Side-chain replacements in a minibinder against a ParB/Sulfiredoxin domain-containing protein

The target is a ParB/Sulfiredoxin domain-containing protein from Burkholderiaceae.

Target sequence: MMTSKKEEAMQLAAAALDPDMLPRIGRRAPRVAMNAVTDFTGELGKVEKNLADTQQKLALYEGSLPTRKIRPELIRPSRFANRTERSFDDASFVAFKQEIASAGTNVQPIKVRPAADGLFEIVFGHRRHRACLELGIEVLALIQDGMTDKALFEEMSRENELRKDLSAYELALHYKRGIDLKLYKNWSEIAAVLGKTKSLVSRYSALAELPKAVVDSFESPNDIQPKWAEQLRRVIEADAAAVLEAAKSLKGKKMSARAVFESLINRQAEEFTRVNFPAAVWTESTQRITIEIAKTSLSDAEIKALRQFIGSLSNAGSPG

Starting binder sequence: MFRLTEPSPNFLRIEEDAESMRNGARIKSIRYSVEDGIDYITFKARDGEEEILPVRPTAESLQ

This is the structural model for those sequences.
């Protein structure tokens, strides 16, 4: 039964390629037109062979993406690209462009999707595209039809995650853009789609959502450790105005990233009262009392007595 | 914990956790005073022990 049905389908397919299934010229031809039918059959056989050859060639490429050289003026960033993906003003870019000029093309293809009006949008490869644009050479590109906004964003996300030169802050901003542009409802959806843990996404959300004043208090946002972002979020939630004011006062100071972080987290504990007595310096905060004495202010015997007294307090083991 | 350290060859540092001082530190009070032209630092423990150190402004302060 099925074999008989399969044979019928094959005959229908063959009949579809039969001259009888094509436009019929001279279907009821006179005897002179019999010679015309023979000539028409010959031309139809050529068309059928060319079609079969073309279909065979297309089958070899089935499932692969076409790669083409495209004029760089026809390629633009998508609306999902951020400022980091569009930065081209460093010395490494100059060297990178020279490598492309020497090769005559971008050796690694960029990836694009078709857009309106015969244009293309970049999925990844923004630096390679810009280099080719500035050099006036065609860009080697992989083209993917039918790519949705979500698919483009997810491909961009995977490419960014493989880049070892991107900071956690830069990745966090990328994911936040997916939410801001309404591709995803929230950070939980980002975690589910991209296969990330709750803790990683929590750290990314904390990073991406830091107020500008807090980010600007660091010399580079790329120096902010992900574990700090959650602690900063907590203190901002407790008293945003105080943290923002402290962050503004730190801007432009030459401080390590850790010192900036600790100043923002422990603002009250970092305020010291300093009193200079003639023979001692006294500093006091909510967490610590410190007294500094020059050794020349004491005799050796007095230093010994002080060490013994302080030692006795440490060894007593009882409160007070 | 109340500590005596040497942050540099020329200085002694005495430090204590401020919460420990308020809540039951072994030192009850530390006071700087001047009596008869002599500077003193007095350390008073909670058990009533005292250490009174005469301290002298240094040669560094004679600038």
């Amino acid at each position: 039964m099925m074999t008989s049905k399969k044979e019928e389908a094959m005959q229908l397919a063959a009949a579809a390629l039969d001259p009888d299934m094509l436009p019929r010229i001279g279907r009821r031809a006179p005897r002179v037109a019999m010679n015309a039918v023979t000539d028409f059959t010959g031309e139809l056989g050529k068309v059928e062979k060319n079609l079969a050859d073309t279909q065979q060639k297309l089958a070899l490429y089935e499932g692969s993406l076409p790669t083409r050289k495209i004029r760089p003026e026809l390629i633009r960033p998508s609306r999902f690209a951020n400022r980091t993906e569009r930065s081209f003003d460093d010395a490494s870019f100059v060297a990178f462009k020279q490598e492309i000029a020497s090769a005559g093309t971008n050796v690694q293809p960029i990836k694009v999707r078709p857009a309106a009006d015969g244009l293309f949008e970049i999925v990844f490869g923004h630096r390679r595209h810009r280099a080719c644009l500035e050099l006036g050479i065609e860009v080697l590109a992989l083209i993917q039809d039918g790519m949705t906004d979500k698919a483009l964003f997810e491909e961009m996300s995977r490419e960014n995650e493989l880049r070892k030169d991107l900071s956690a802050y830069e990745l966090a901003l990328h994911y936040k853009r997916g939410i801001d542009l309404k591709l995803y409802k929230n950070w939980s959806e980002i975690a589910a789609v991209l296969g990330k843990t709750k803790s990683l996404v929590s750290r990314y959300s904390a990073l991406a959502e830091l107020p500008k004043a807090v980010v600007d208090s660091f010399e580079s946002p790329n120096d902010i450790q992900p574990k700090w972002a959650e602690q900063l979020r907590r203190v901002i939630e407790a008293d945003a105005a105080a943290v923002l004011e402290a962050a503004k006062s730190l801007k432009g100071k030459k401080m390590s990233a850790r010192a900036v972080f600790e100043s923002l987290i422990n603002r009250q504990a970092e305020e010291f009262t300093r009193v200079n007595f003639p023979a001692a310096v006294w500093t006091e905060s909510t967490q610590r009392i410190t007294i500094e004495i020059a050794k020349t202010s004491l005799s050796d015997a007095e230093i010994k007595a002080l060490r013994q007294f302080i030692g006795s307090l440490s060894n007593a083991g009882s409160p007070g | 914990m109340f500590r005596l350290t040497e942050p540099s060859p020329n200085f002694l540092r005495i430090e204590e956790d401020a919460e420990s001082m308020r809540n039951g530190a072994r030192i009850k009070s530390i006071r700087y005073s001047v009596e008869d032209g002599i500077d003193y630092i007095t350390f008073k423990a909670r058990d009533g022990e005292e250490e009174i150190l005469p301290v002298r402004p240094t040669a560094e302060s004679l600038q």

Every structure and binding effect described here is a computational prediction, not a measurement.

The first mutant carried E51→F in the binder and gave a large predicted gain over the starting design. E51, on the binder's last strand, had rested against F309 in a target helix. The phenylalanine kept that contact and also reached A305 and L306. This face of the helix is nonpolar, so the likely explanation is that an aromatic ring covered it better than a charged carboxylate, which is costly to remove from water. The mutant became the running best.

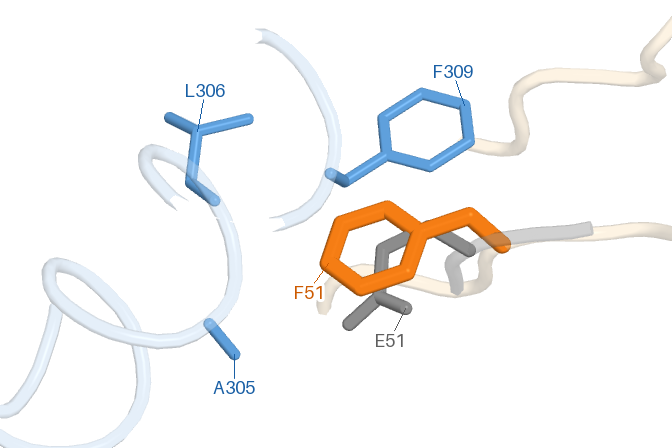
E51→F beside target A305, L306 and F309, with the old side chain in gray, the new one in orange and the target's residues in blue. Here and below, any dashes link polar atoms that lie close in one sampled model; the text goes by what most predictions agree on, which may be fewer bonds.

E15→M + R56→Q + L62→E was predicted to bind far worse, and the running best was unchanged. The mutant could not be placed reliably on the target, so only the old contacts offer clues. Binder E15 had formed a salt bridge with target R288. R56, in the binder's tail, had hydrogen-bonded to target S297 and paired with E302, while L62 had no consistent partner in that model. Removing the charges at 15 and 56 may have contributed, but the loss could not be traced to any one replacement.

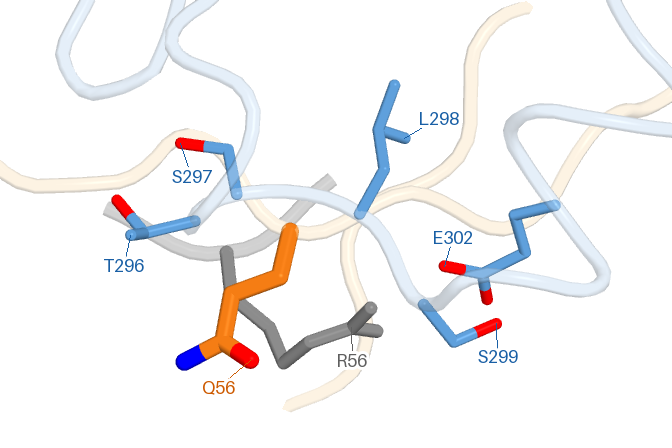
R56→Q near target S297, L298 and E302, with the mutant laid onto the earlier design's pose.

F2→L + E16→F + A18→K was computed to be favorable. At binder position 2, leucine touched target I310 and L313, as phenylalanine had. Position 16 lies on the binder's second strand, which pairs with a target strand, and F16 kept the backbone hydrogen bonding to target I289 while adding nonpolar contact with it. At the start of the binder's helix, K18 kept alanine's backbone bond to target Q287 but reached much farther, lying along R288 and I289, forming a salt bridge with E284 and hydrogen-bonding to the backbone of S285.

Lysine plausibly suits this spot because its hydrocarbon stem can lie on the surface while its charged tip finds polar partners. The replacements were not tested separately, however, and all were carried forward in the new running best.

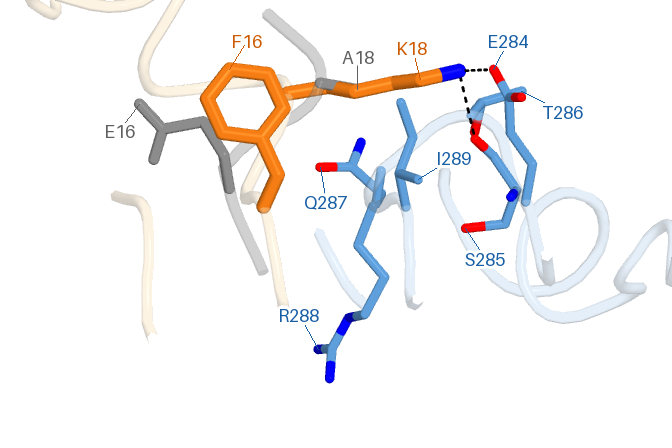
A18→K and E16→F beside target E284, S285, Q287, R288 and I289.

With R31→K, predicted binding was essentially unchanged. Both side chains, on the binder's third strand, only grazed target W282. Exchanging one long positive residue for another at the rim of the interface probably gave the target little to sense, and the running best kept R31.

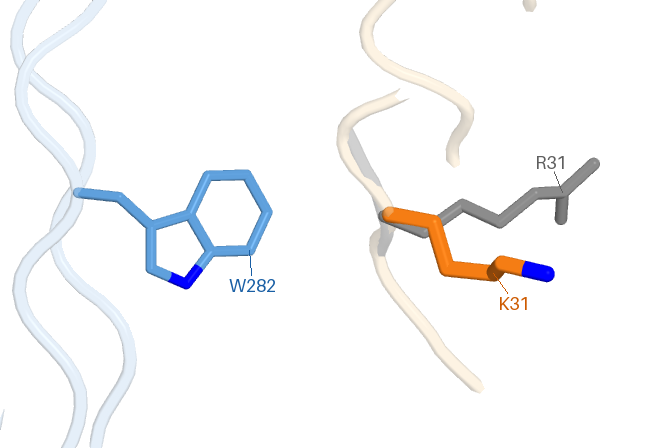
R31→K next to target W282.

F11→M + L12→H + I41→L was computed to be about neutral and was not adopted. Binder position 11 traded contact with target A294 for contact with E292. H12 preserved leucine's backbone pairing with target I293 and still filled the space against K295 and I303. L41 stayed on target I291 but lost I293. Position 12 evidently could accept a somewhat polar residue of similar bulk, at least alongside these other replacements.

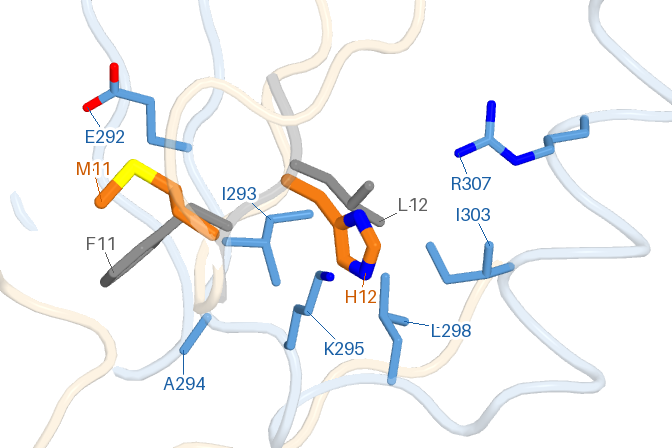
L12→H and F11→M near target E292, I293, A294, K295 and I303.

A large predicted loss followed L12→R + Y32→F + L62→A. Binder R12 maintained the leucine's contacts but brought a positive charge close to target K295 and R307. Without the tyrosine hydroxyl, F32 lost the hydrogen bond to the backbone of target A279, and it no longer touched P278 or A280. In the running best, L62 had settled against target A280, V281 and A294, whereas alanine made no lasting contact. Charge repulsion, the missing hydrogen bond and the thinner nonpolar cover were all plausible causes, and the mutant was set aside.

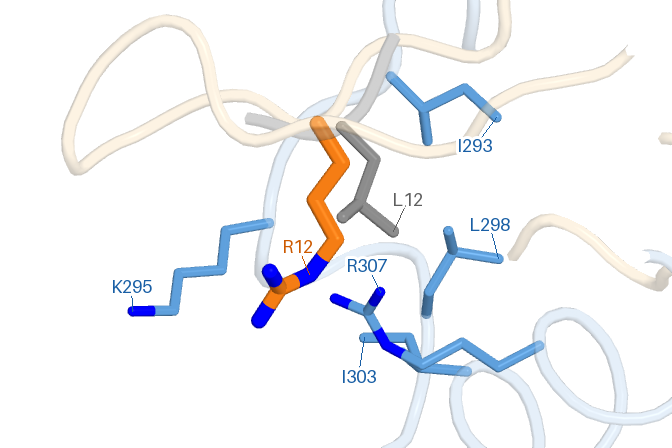
L12→R among target I293, K295, I303 and R307.

E60→D was expected neither to help nor to hurt. In the binder's tail, either acid merely brushed target A294 and T296, so shortening the side chain removed nothing of evident value. The running best stood.

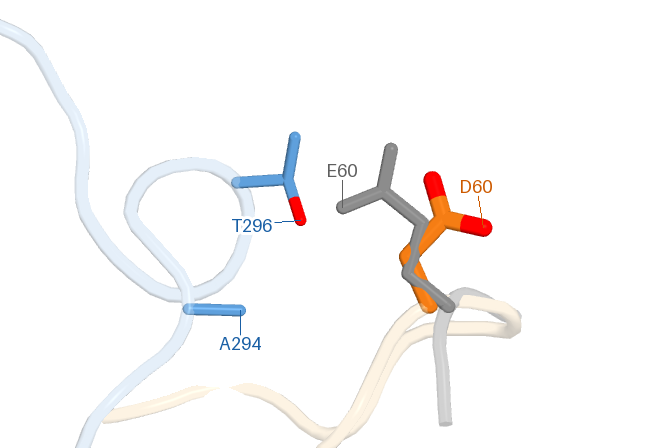
E60→D near target A294 and T296.

The nearby T58→S also left predicted binding about level. Binder T58 had leaned on target T296, and serine hydrogen-bonded to that residue instead. The new polar contact may simply have offset the missing methyl group, a reminder that an added hydrogen bond need not bring a net gain. T58 was retained.

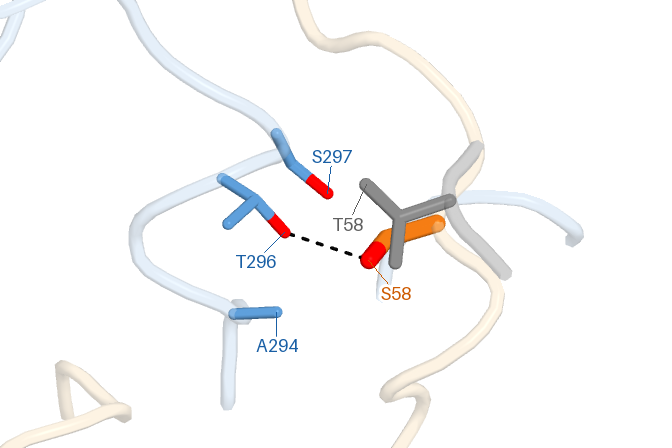
T58→S beside target A294, T296 and S297.

The mutant L12→A + I14→A + Q63→M was expected to be a much weaker binder and was dropped. Both alanines kept their backbone pairing with the target strand, but A12 no longer reached target K295 and I303, and A14 no longer reached L306. At the binder's C-terminus, M63 lost the backbone hydrogen bond that Q63 had made to target R274. Although that loss may have contributed, the pattern suggested that strand pairing alone was not enough: the side chains at 12 and 14 also filled the space against the neighboring target helix.

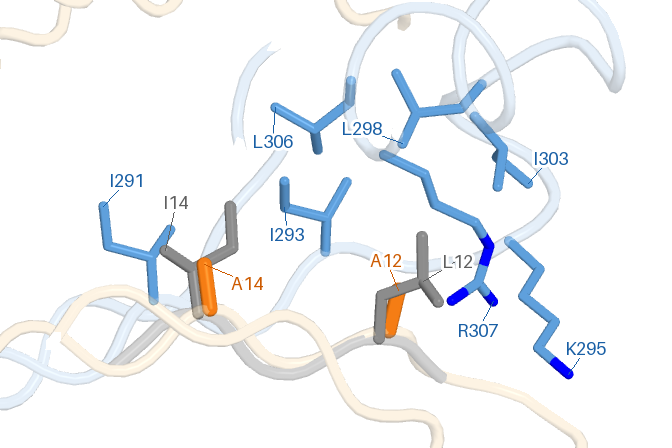
L12→A and I14→A facing target I291, I293, K295, I303 and L306.

L12→G + P57→E + L62→F was computed to be strongly unfavorable, leaving the running best in place. Binder G12 still paired with target I293 but had no side chain to offer K295 or I303, and glycine also tends to destabilize strands. E57 touched target P278 but not A279. F62 left target A280 and spread across V281, E292, I293 and A294. As with alanine, emptying position 12 was a reasonable suspect, though the tail replacements could have shared the blame.

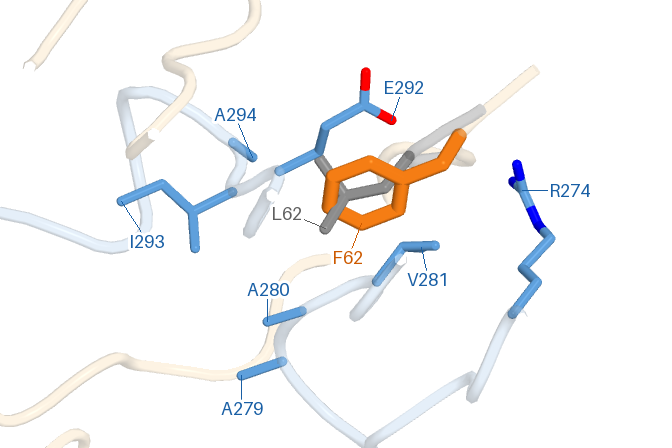
L62→F near target A280, V281, E292, I293 and A294.

No appreciable predicted gain or loss came from F11→W + E19→M + R56→K, which was not kept. Binder W11 extended from target A294 onto E292 and I293, and M19 made firmer contact with Q287 than glutamate had. K56 preserved the backbone pairing with target S297 but lost another hydrogen bond to that residue and the salt bridge with E302. Either the gains and losses canceled or none mattered much. The salt bridge was thus dispensable in this setting, which cautioned against blaming it alone for the earlier result with R56→Q.

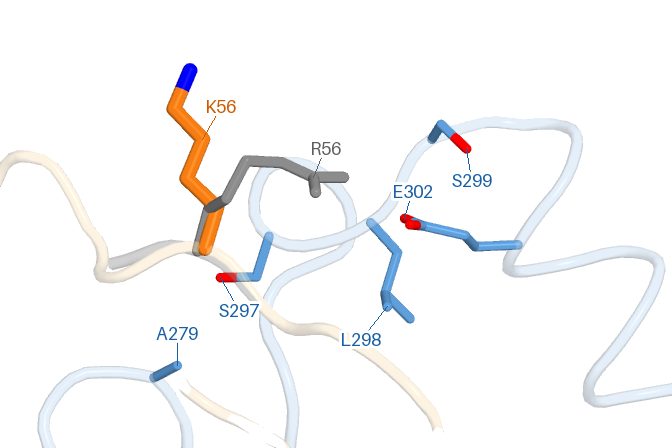
R56→K beside target S297, L298 and E302.

L4→W + K18→L + F51→W was predicted to bind worse than the running best and did not replace it. Binder W4 added target I303 to the leucine's contacts with L306, R307 and I310, and W51 touched the same residues as F51. L18 still lay along target Q287, R288 and I289 but gave up the salt bridge with E284 and the hydrogen bond to S285. That fit the idea that lysine's charged tip was useful. The bulky tryptophans may also have disturbed the fit, since binder E6 and L12 no longer lay against target K295, and binder I27 lost F309.

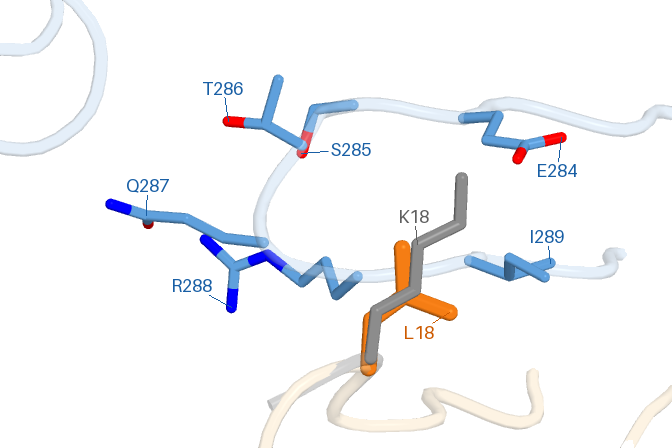
K18→L near target E284, S285, Q287, R288 and I289.

R13→Q + Y32→F + P57→M was expected to hurt binding and was likewise left behind. On the binder's pairing strand, Q13 kept target T290 but lost the salt bridge with E292. F32 again lacked the hydrogen bond to target A279 and shifted away from F277 and P278 toward V275 and I291. M57 touched target A279 but not P278. Both mutants containing F32 had predicted losses, which hinted that the hydroxyl helped hold the ring in place, although neither tested it alone.

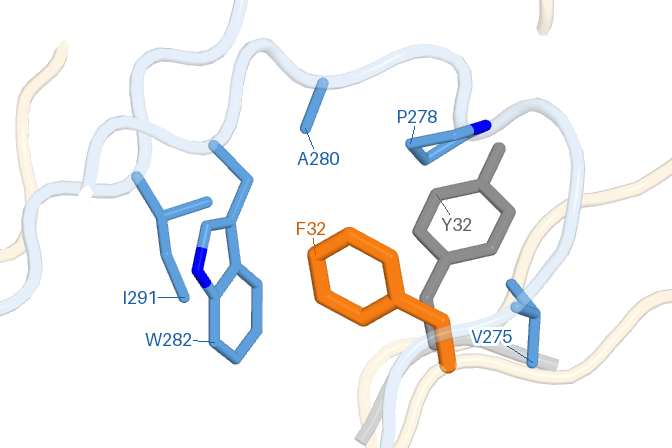
Y32→F near target V275, P278, A280, W282 and I291, with the old binder laid onto the new pose.

On its own, P57→I made little difference to predicted binding, so the proline stayed. Binder I57 kept target P278 and lost A279, while binder S61 picked up A279 and E60 gained a hydrogen bond to target T296. The tail seemed able to adjust. Proline was therefore not essential here, making its removal a less convincing explanation for the earlier losses, though glutamate and methionine might behave differently.

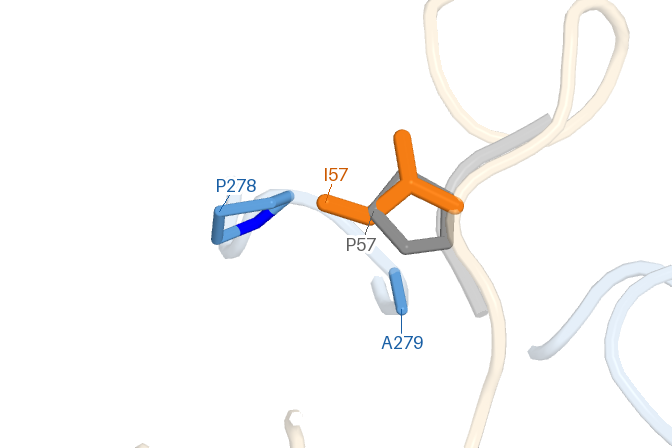
P57→I beside target P278 and A279, with the old binder laid onto the new pose.

R3→A + F16→Y + D17→E was computed to be on a par with the running best and was not taken up. Binder position 3 scarcely met target I310 with either side chain, and position 17 stayed at the fringe near target Q287. Y16 reproduced phenylalanine's backbone pairing and nonpolar contact with target I289, with no new partner for its hydroxyl.

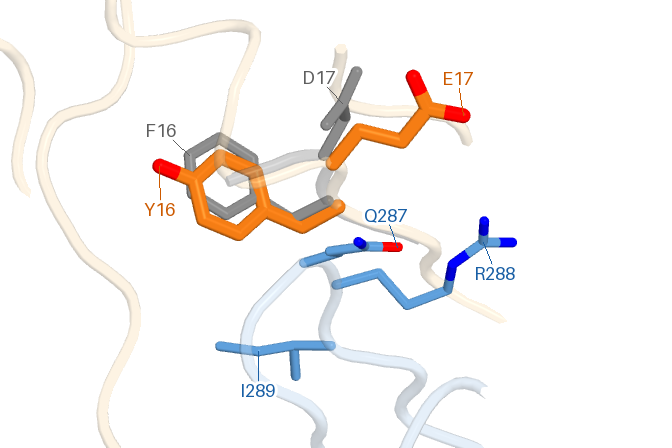
F16→Y and D17→E near target Q287, R288 and I289.

The best design overall combined F2→L + E16→F + A18→K + E51→F. It had a confidently modelled interface and was predicted to bind far better than the starting design.

Final binder sequence: MLRLTEPSPNFLRIEFDKESMRNGARIKSIRYSVEDGIDYITFKARDGEEFILPVRPTAESLQ

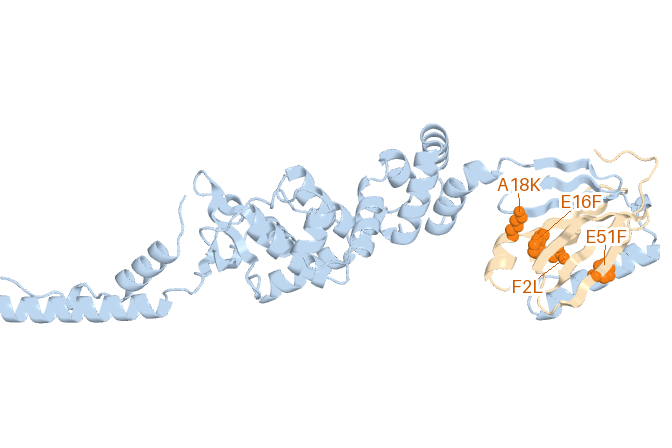
The whole final complex, with the target in pale blue, the binder in pale orange and the side chains that differ from the start as orange spheres.

For this target, the predictions favor a binder that pairs its backbone with the strand from I289 to I293 and covers the adjacent helix with nonpolar side chains. The clearest preference is for phenylalanine over glutamate at binder position 51, against target A305, L306 and F309. Evidence from combined replacements favors keeping leucine-sized side chains at binder positions 12 and 14, facing target I303 and L306, and an aromatic ring at 16 over I289. In the model, binder L2 and L4 cover the helix around I310, and L62 rests on target A280 and V281.

Around that core, the predictions favor specific polar partners: binder K18 for target E284 and S285, R13 for E292, and Y32 for the backbone of A279, with backbone pairing between position 56 and target S297. They argue against shrinking positions 12 and 14, placing a positive charge at 12 near target K295 and R307, or stripping those polar groups. Extra bulk at 4, 11 and 51 brought no evident predicted benefit, and the modest replacements at 3, 17, 31, 58 and 60, along with isoleucine at 57, were tolerated without a predicted gain.